A lone cysteine, set in a loop between a glycine and a proline, lies within the site that this antibody Fv is modelled to bind on a MIP18 family-like domain-containing protein. Around it are an acidic loop, an arginine and a group of aliphatic and aromatic side chains.

Target sequence: MDKEALKEKIIAALRNVYDPEIPVNVYDLGFIYNIDISDEGKVHILMTLTVPGCPIYHIITRNVAETIKQIEGVKDVEVELTFEPRWSIDKITEEGKKKLRELGYNI

Starting Fv: VH: QVQLVQSGAEVKKPGASVKVSCKAFGYTFTIYVIHWVRQAPGQGLEWVGWIIPGNGDTKYAQKFQGRVTMTRDTSISTAYMELSRLRSDDTAVYYCARLVRSLYGEFLDVWGQGTMVTVSS VL: DIQMTQSPSSVSASVGDRVTIACRASQDIRGFLNWYQQRPGKAPQLLIYAADRLHSGVPSRFSGSGSGTDFTLTINSLQPEDFATYYCQQTESENPTFGGGTKLEIK

This is the structural model for those sequences.
């Protein structure tokens, strides 16, 4: 399979998954630390959230998993949360920062 | 407009239970974590636990483990805290508070008015 | 658990004074520290989050600073409504903890 083409589709899909409180997608918020694709089409997502111990992450991780699972070529999805390294504002993409500024955030 | 409104004061005997309610107004109840915090007369703030209204998941301070139960009813946007086997040192004002997650951290932005629970023989 | 130590436990001051309240964490909490004001007989109210960010509607005479383990709340030019008890709170862990409070009394 073409893993780079599949990775591009995964990234595009993640840009449609939103944090329930912060109105920017999870990719542009810098929540996605790693995307790994096996030869069999199993996808492993290493991701984070703004603070450690966030109790809402089961909702966000389920939405990530469900969105990626719908992509053709994806056989299975596993989402792993980590807070090492801890998330910081520097991880937000330039597009994410632009969106947040338009919404009135001081970034 | 965002409000948390709690049930009225309670007087209980040692060994009894109390259930305090916290009704949410003006926001989507299931998105935000609700914390419970108590304050004994003349004392500081003490965290009791939190509940995720969307799925009912809870975490309790170790001190209250086995005596506290937090629940919610999403159809009426109401969180509950029940404390059992009451002791005199459970006498306190019990607050509910909404947790907001932001880019910069998390904080309790809206608090209920508090519910006085008095435990006396 | 992360222990939060406030000092002083009380302070006596006059309208117009500048007051500084300290909060020290038992371990590194980066910038995940909040300040709350509690007037007698009332619920606490958020003043400052993330060490130095004013909550909406909080007067600019309030400011916060610090990172790591040492934090301060400063009130410039005290007003009559500022006589209250102030609490710090860390949110680095899932078990948030509060300082013991600092009571600000009129001199």
């Amino acid at each position: 399979m073409d893993k780079e083409a599949l990775k591009e589709k995964i990234i595009a899909a993640l840009r449609n998954v939103y944090d329930p409180e912060i109105p920017v997608n999870v990719y542009d918020l810098g929540f996605i630390y790693n995307i790994d694709i096996s030869d069999e089409g199993k996808v492993h997502i290493l991701m984070t959230l703004t603070v450690p111990g966030c109790p809402i992450y089961h909702i966000i991780t389920r939405n990530v998993a469900e969105t990626i699972k719908q992509i053709e070529g994806v056989k299975d999805v596993e989402v792993e949360l980590t807070f090492e390294p801890r998330w910081s504002i520097d991880k937000i993409t330039e597009e994410g920062k632009k969106k947040l500024r338009e919404l009135g955030y001081n970034i | 407009q965002v409000q948390l409104v709690q049930s009225g004061a309670e007087v209980k005997k040692p060994g009894a239970s109390v259930k305090v309610s916290c009704k949410a107004f003006g926001y989507t109840f299931t998105i935000y974590v609700i914390h419970w915090v108590r304050q004994a007369p003349g004392q500081g703030l003490e965290w009791v636990g939190w509940i995720i209204p969307g799925n009912g998941d809870t975490k309790y301070a170790q001190k209250f483990q086995g005596r506290v139960t937090m629940t919610r009813d999403t159809s009426i946007s109401t969180a509950y805290m029940e404390l059992s086997r009451l002791r005199s040192d459970d006498t306190a004002v019990y607050y509910c508070a909404r947790l907001v997650r932001s880019l910069y951290g998390e904080f309790l932005d809206v608090w209920g008015q508090g519910t006085m629970v008095t435990v006396s023989s | 658990d992360i222990q939060m130590t406030q000092s002083p436990s009380s302070v006596s001051a006059s309208v117009g004074d500048r007051v500084t309240i300290a909060c020290r964490a038992s371990q590194d909490i980066r910038g995940f520290l909040n300040w709350y004001q509690q007037r007698p007989g009332k619920a606490p109210q958020l003043l400052i989050y993330a060490a130095d960010r004013l909550h909406s509607g909080v007067p600019s005479r309030f400011s916060g600073s610090g990172s790591g383990t040492d934090f301060t709340l400063t009130i410039n030019s005290l007003q009559p409504e500022d006589f209250a008890t102030y609490y710090c709170q860390q949110t680095e862990s899932e078990n948030p903890t509060f300082g013991g409070g600092t009571k600000l009394e009129i001199k």

All structures and effects on binding described here are computed rather than measured. Residues are numbered sequentially along each chain, not by an antibody scheme, and binder residues are marked VH or VL.

In the starting model, VH Val33, Trp50 and Ile52 gather around target Pro55. From CDR-H3, VH Arg101 reaches target Asp19, Glu21 and Cys54, while VH Leu103 lies against target Ile22, Trp87 and Tyr105. VL meets target Val51, Gly53 and Arg86. Each round is compared with the reference, the best design up to that point, beginning with this Fv.

## Round 1: VH Arg101 to Asn

The replacement of VH Arg101 with Asn in CDR-H3 is predicted to weaken binding greatly. The arginine forms salt bridges with target Asp19 and Glu21, makes a backbone hydrogen bond to Glu21 and rests against Cys54. The variant cannot be placed reliably on the target, so its contacts are unknown. Asparagine is short and neutral, and probably cannot span the acidic and cysteine loops as arginine does. Arg101 stays.

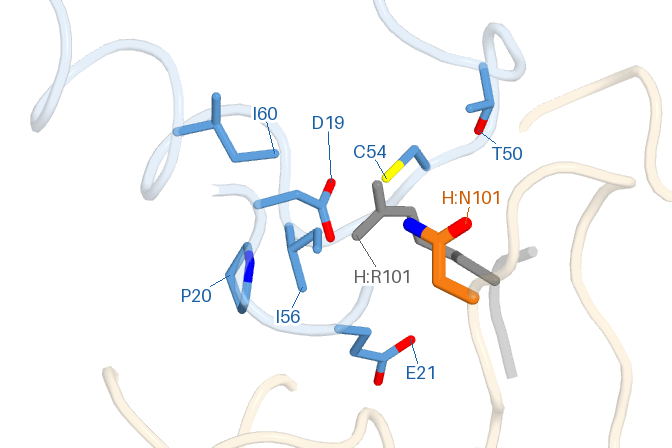
VH Arg101 to Asn, with the old side chain in gray, the new one in orange and target residues, including Asp19, Glu21 and Cys54, in blue. Dashes in these pictures mark polar contacts in a single prediction; a bond that most other predictions lack is treated as absent in the text.

## Round 2: VH Gly54 to Gln

Predicted binding is improved when VH Gly54, in CDR-H2, becomes Gln. The glycine has no consistent contact with the target, whereas the glutamine just reaches target Pro20 and Ile59. Across the interface, VL Glu92 gains a hydrogen bond between its backbone and that of target Gly53. Since the local contact is so light, the benefit may come partly from a shift in how the Fv sits. This variant becomes the reference.

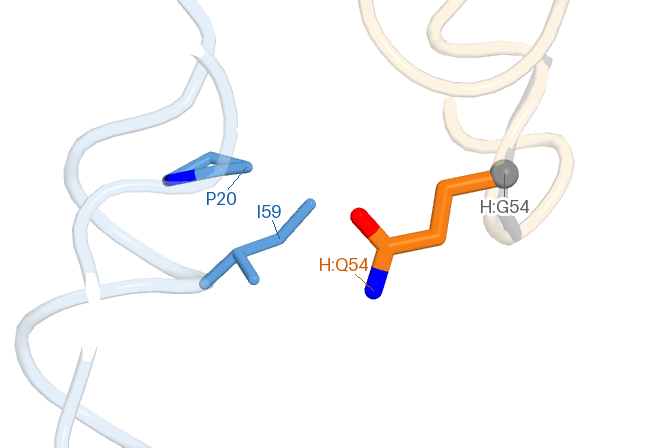
VH Gly54 to Gln beside target Pro20 and Ile59, with the old binder superimposed on the new pose.

## Round 3: VH Arg101 to Lys

Changing VH Arg101 to Lys sharply decreases predicted affinity. In the reference, the arginine pairs with target Asp19 and Glu21 and also lies against Cys54 and Ile56; with lysine, the model finds no dependable arrangement of the complex. Positive charge alone thus appears insufficient. The flat guanidinium group may matter for its packing surface as well as its hydrogen bonds. The reference keeps its arginine.

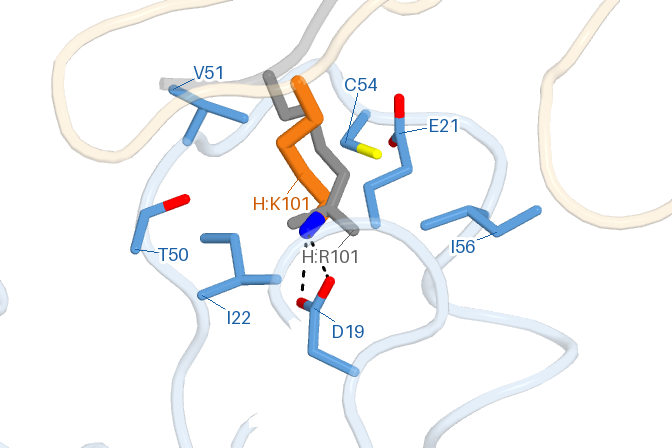
VH Arg101 to Lys among target residues including Asp19, Glu21, Cys54 and Ile56.

## Round 4: VH Val100 to Ile and Gly105 to Leu

Two CDR-H3 replacements, VH Val100 to Ile and VH Gly105 to Leu, are together predicted to diminish binding severely. Before and after, position 100 only grazes target Glu21, and position 105 target Val51. VH Tyr104 gains contact with target Trp87 and a hydrogen bond to the backbone of Ile89, while VH Ile31 loses its packing against target Glu21. These contacts do not explain so large a loss. Added bulk or removal of the flexible glycine might strain the loop, but the two replacements cannot be judged separately. Neither is kept.

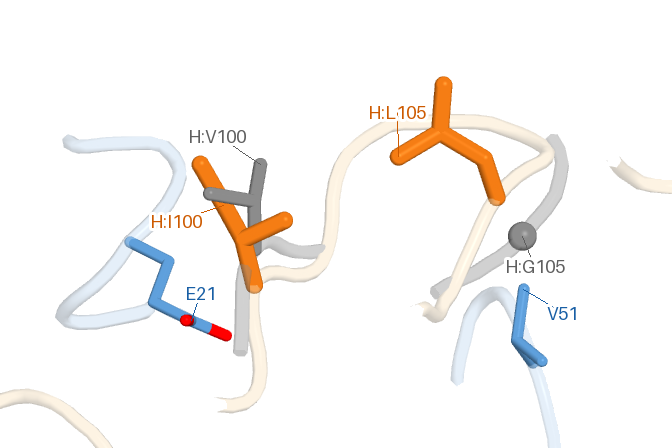
VH Val100 to Ile and VH Gly105 to Leu, with target Glu21 and Val51.

## Round 5: VH Val33 to Leu

With VH Val33 changed to Leu in CDR-H1, predicted binding is greatly reduced. The valine sits against target Pro55, as do VH Trp50 and Ile52, but the leucine variant yields no trustworthy model of the complex. The space around the proline may be too tight for a longer, differently branched side chain, even a hydrophobic one. Val33 is retained.

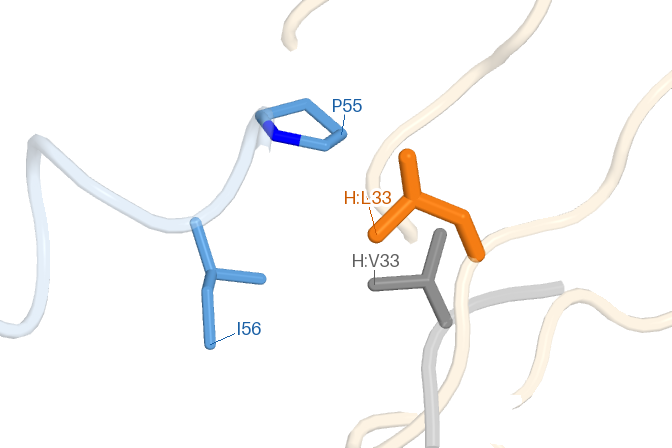
VH Val33 to Leu next to target Pro55 and Ile56.

## Round 6: VH Asn55 to Gly and Glu106 to Asp

Combining VH Asn55 to Gly in CDR-H2 with VH Glu106 to Asp in CDR-H3 decreases predicted affinity. The asparagine leans on target Ile59, a contact that glycine gives up. The glutamate lies against target Val51, whereas the shorter aspartate only brushes Val51 and Cys54. Both replacements trim packing surface, so either could contribute, and the pair is set aside.

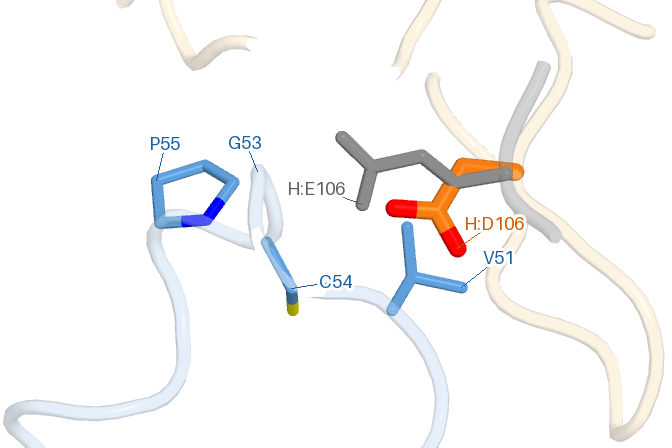
VH Glu106 to Asp near target Val51, Gly53, Cys54 and Pro55.

## Round 7: VH Tyr32 to Glu

VH Tyr32 to Glu, in CDR-H1, leaves predicted binding essentially unchanged. An aromatic ring resting on target Glu21 gives way to a carboxylate close to that same acid, normally an unfavorable pairing. Meanwhile VH Ile31 gains contacts with target Pro20 and Ile56, VH Ser102 gains a backbone hydrogen bond to target Thr50, and VH Arg101 loses contact with target Ile56. The gains may offset the costs. The reference keeps Tyr32.

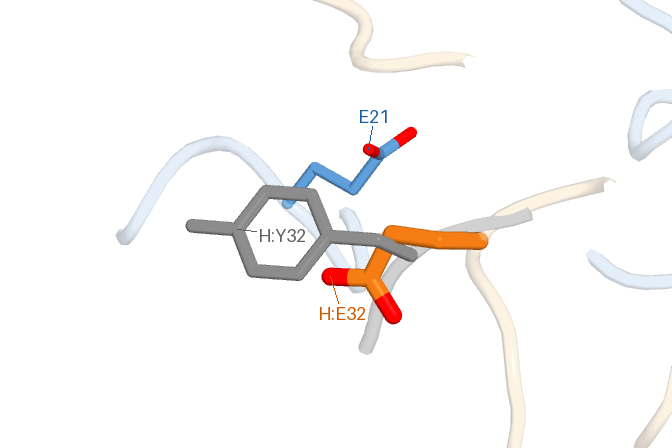
VH Tyr32 to Glu beside target Glu21.

## Round 8: VL Arg30 to Ser

The CDR-L1 replacement VL Arg30 to Ser is predicted to strengthen binding. The arginine contacts target Pro52 and Arg86, bringing two positive charges close together. Serine gives up Pro52 but still meets Arg86, and VL Glu92 forms a salt bridge with Arg86 that is present in the starting model but absent from the preceding reference. Relief of charge repulsion is the likely explanation. Ser30 is carried forward along with VH Gln54.

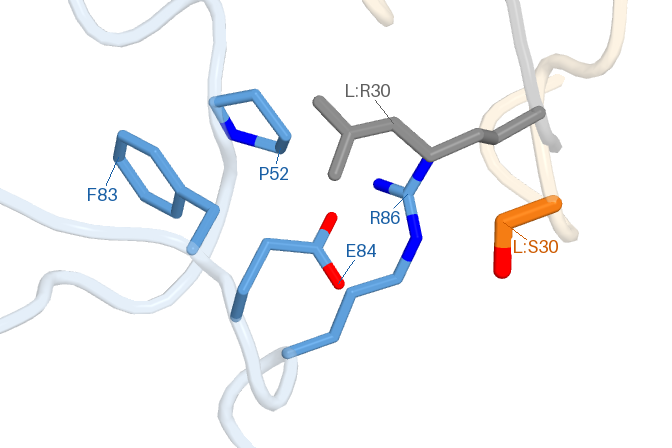
VL Arg30 to Ser with target Pro52, Phe83, Glu84 and Arg86.

## Round 9: VH Ser102 to Asn and VL Ser30 to Tyr

When VH Ser102 becomes Asn and VL Ser30 becomes Tyr, predicted affinity increases. In CDR-H3, the asparagine keeps the serine's faint contacts with target Ile22 and Thr50 and adds one with Tyr105. In CDR-L1, the tyrosine lies against target Arg86 as the serine does, and its ring may offer the arginine a broader surface. VH Arg101 also gains contact with target Val51, while VH Ile31 loses its packing against target Glu21. The benefit cannot be assigned to either replacement alone, and both enter the reference.

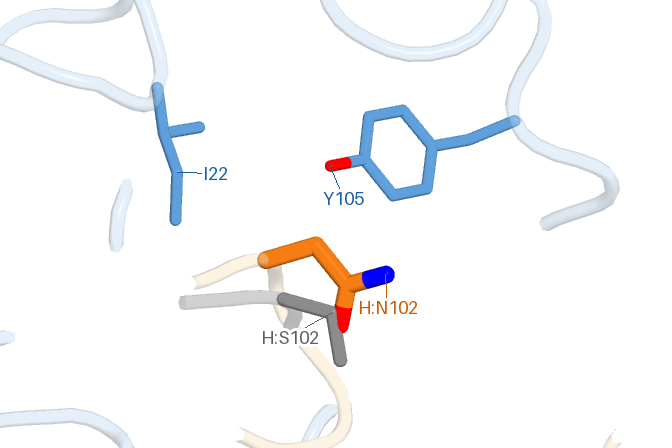
VH Ser102 to Asn near target Ile22 and Tyr105.

## Round 10: VH Ile31 to Phe

VH Ile31 to Phe, in CDR-H1, is predicted to weaken binding. The isoleucine now only skims target Pro20 and Glu21, and phenylalanine retains just the light contact with Glu21. The larger ring may fit poorly beside the acidic loop, though such a small change in contacts gives little evidence of the cause. Ile31 remains.

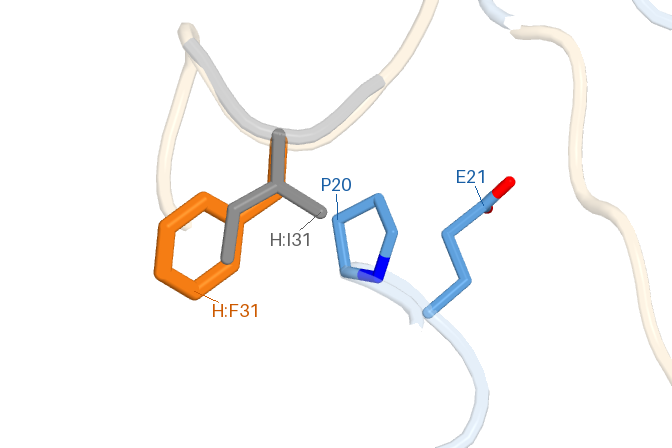
VH Ile31 to Phe alongside target Pro20 and Glu21.

## Round 11: VH Glu106 to Met

Predicted affinity stays about the same on changing VH Glu106 to Met. The methionine preserves the glutamate's contact with target Val51 and extends to Gly53 and Cys54. A negative charge therefore seems dispensable at this CDR-H3 position, yet covering more of the cysteine loop brings no evident advantage. The replacement is not adopted.

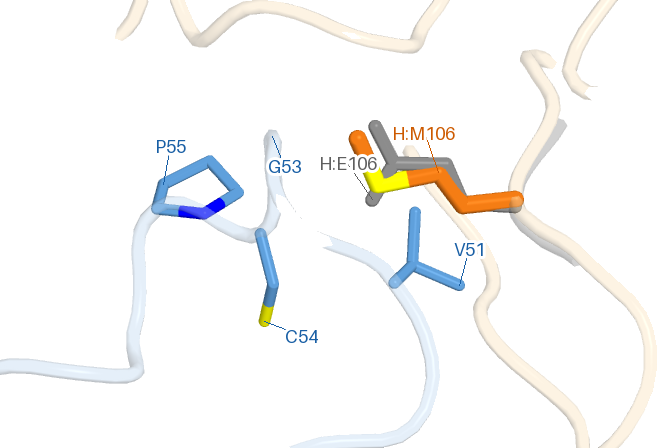
VH Glu106 to Met with target Val51, Gly53, Cys54 and Pro55.

## Round 12: VL Ser93 to Leu

In CDR-L3, VL Ser93 to Leu makes no appreciable difference to predicted binding. Serine and leucine alike have only a glancing contact with target Gly53, so the added hydrophobic bulk apparently finds nothing to cover. Ser93 stays in the reference.

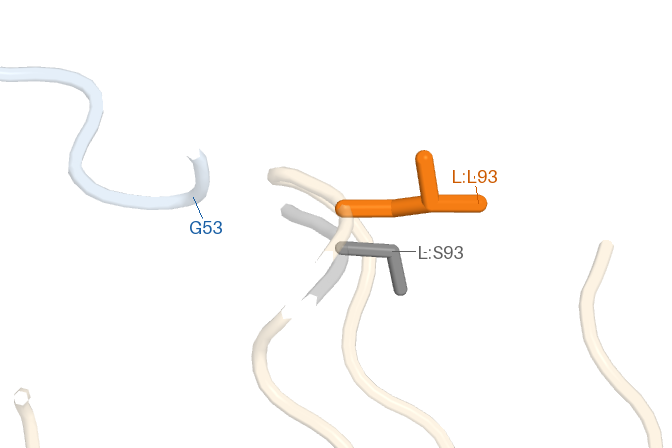
VL Ser93 to Leu near target Gly53.

## Round 13: VH Leu103 to Ala

Shortening VH Leu103 to Ala is predicted to diminish binding greatly. This CDR-H3 leucine nestles among target Ile22, Trp87, Leu100 and Tyr105, whereas alanine reaches only Tyr105. The methyl group probably leaves a hydrophobic pocket largely unfilled, giving up the benefit of burying those nonpolar surfaces. Leu103 is retained.

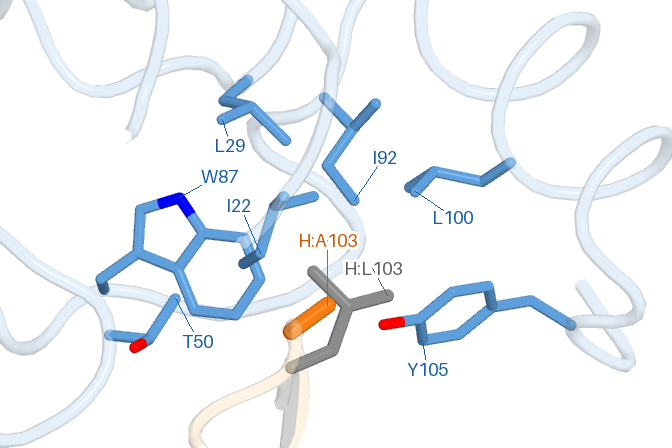
VH Leu103 to Ala amid target residues including Ile22, Trp87, Leu100 and Tyr105.

## Round 14: VH Arg101 to Phe

With VH Arg101 changed to Phe, predicted binding is reduced. The ring lies against target Asp19 and Glu21, and the backbone hydrogen bond to Glu21 survives, but the salt bridges and the contacts with Val51 and Cys54 disappear. The loss is milder than with Asn or Lys, perhaps because a large, flat side chain partly mimics arginine's shape. The reference has also changed since those rounds and may simply be more tolerant. Arg101 is kept.

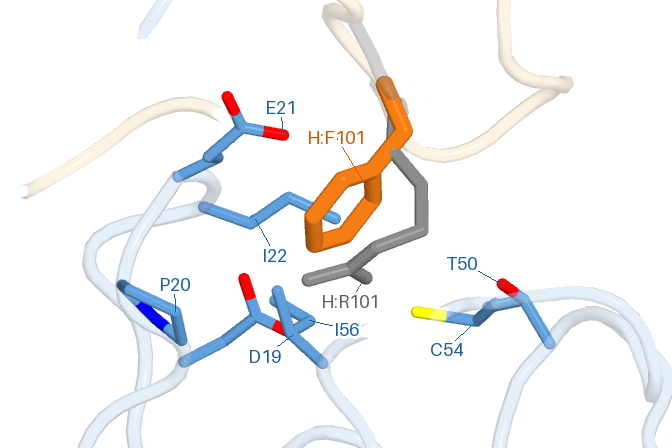
VH Arg101 to Phe with target residues including Asp19, Glu21 and Cys54.

## Round 15: VH Tyr104 to Phe

Predicted binding is effectively unchanged by VH Tyr104 to Phe in CDR-H3. The tyrosine contacts target Ile89 and Tyr105, and the phenylalanine only Tyr105. The hydroxyl group and the Ile89 contact thus appear to add little, although the value of the ring itself is untested. Tyr104 remains in place.

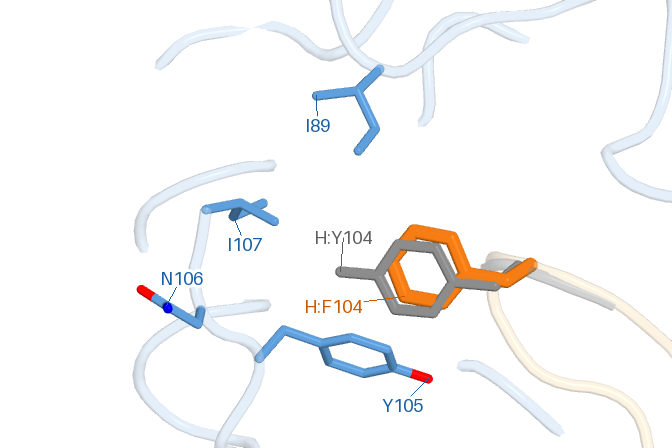
VH Tyr104 to Phe beside target Ile89, Tyr105, Asn106 and Ile107.

## Round 16: VH Leu99 to Ile and Glu106 to Asp

Pairing VH Leu99 to Ile with VH Glu106 to Asp, both in CDR-H3, leaves predicted affinity about level. Position 99 trades packing against target Pro55 for a faint contact with Glu21, and the aspartate here maintains contact with target Val51. VL Glu94 gains a hydrogen bond to target Tyr57, while VH Ile52 loses contact with target Ile56. Tolerance of Asp106 in this pair hints that losing VH Asn55 is the costlier change in round 6, but the backgrounds differ and neither round isolates it. The reference stands.

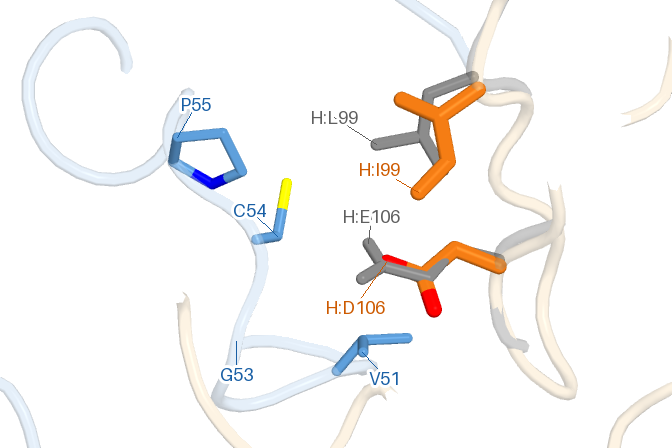
VH Leu99 to Ile and VH Glu106 to Asp, with target Val51, Gly53, Cys54 and Pro55.

## Round 17: VL Glu94 to Thr

VL Glu94 to Thr, in CDR-L3, is predicted neither to boost nor to diminish binding appreciably. Both residues sit against target Gly53, and in the variant VH Ile52 picks up a contact with target Ile59. Meeting the glycine seems to require neither the length nor the charge of glutamate. The threonine is not carried forward.

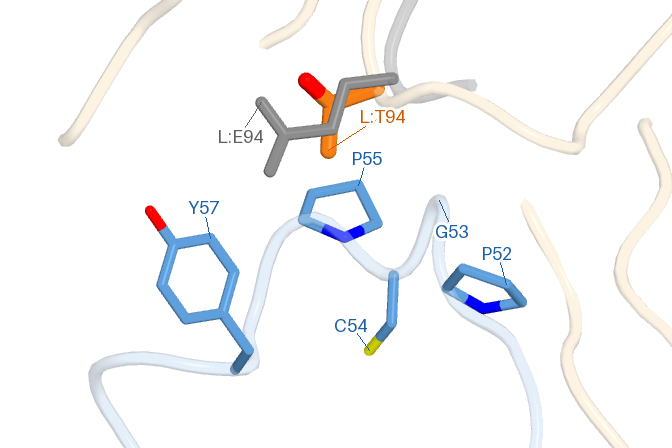
VL Glu94 to Thr near target residues including Pro52, Gly53 and Tyr57.

## Round 18: VL Tyr30 to His

Changing VL Tyr30 to His leaves predicted binding much as it is. The histidine keeps the packing against target Arg86 and adds a hydrogen bond to it. However, VH Leu103 loses contact with target Ile22, as does VL Glu92 with target Pro52. These effects may cancel, and either ring appears acceptable beside the arginine. Tyr30 is retained.

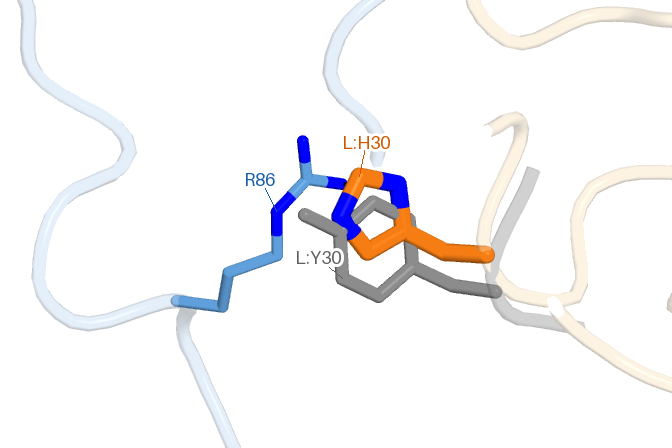
VL Tyr30 to His beside target Arg86.

## The overall best design

The best design in the series is the reference set in round 9, whose predicted binding is greatly improved over the start and whose interface is modelled with confidence. It differs from the starting Fv by VH Gly54 to Gln, VH Ser102 to Asn and VL Arg30 to Tyr, the last by way of Ser.

Final Fv: VH: QVQLVQSGAEVKKPGASVKVSCKAFGYTFTIYVIHWVRQAPGQGLEWVGWIIPQNGDTKYAQKFQGRVTMTRDTSISTAYMELSRLRSDDTAVYYCARLVRNLYGEFLDVWGQGTMVTVSS VL: DIQMTQSPSSVSASVGDRVTIACRASQDIYGFLNWYQQRPGKAPQLLIYAADRLHSGVPSRFSGSGSGTDFTLTINSLQPEDFATYYCQQTESENPTFGGGTKLEIK

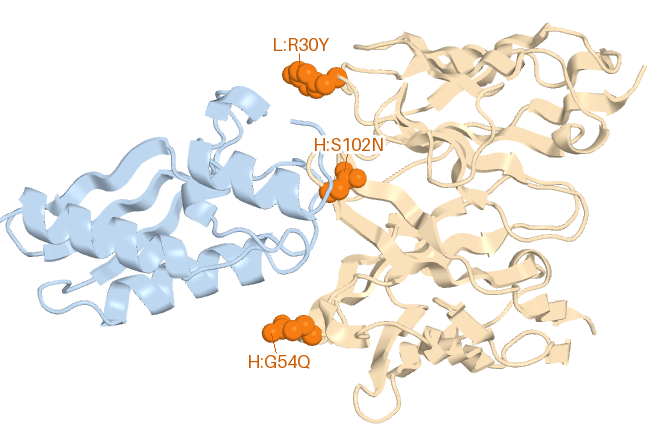
The whole final complex, with the target in pale blue, the binder in pale orange and the side chains that differ from the start as orange spheres.

## What this target wants from a binder

The predictions favor an interface carried by VH positions 101, 103 and 33. At 101 they prefer arginine, which pairs with target Asp19 and Glu21 while lying against Cys54; Asn, Lys and Phe all fall short. At 103 they favor a hydrophobic side chain with leucine's reach among target Ile22, Trp87, Leu100 and Tyr105. At 33, against target Pro55, they favor compact valine over leucine.

Around this core, the predictions favor a residue without a fixed positive charge at VL 30, such as Ser, Tyr or His, beside target Arg86 and its salt-bridge partner VL Glu92. Near target Ile59 they prefer Gln to Gly at VH 54 and, less certainly, Asn to Gly at VH 55. VH 32, 104 and 106 and VL 93 and 94 tolerate the single replacements tried, with no clear gain.

The modelled results argue against replacing VH Arg101, shrinking VH Leu103, placing arginine opposite target Arg86, or adding bulk at VH 31, at VH 33, or at VH 100 and 105 together.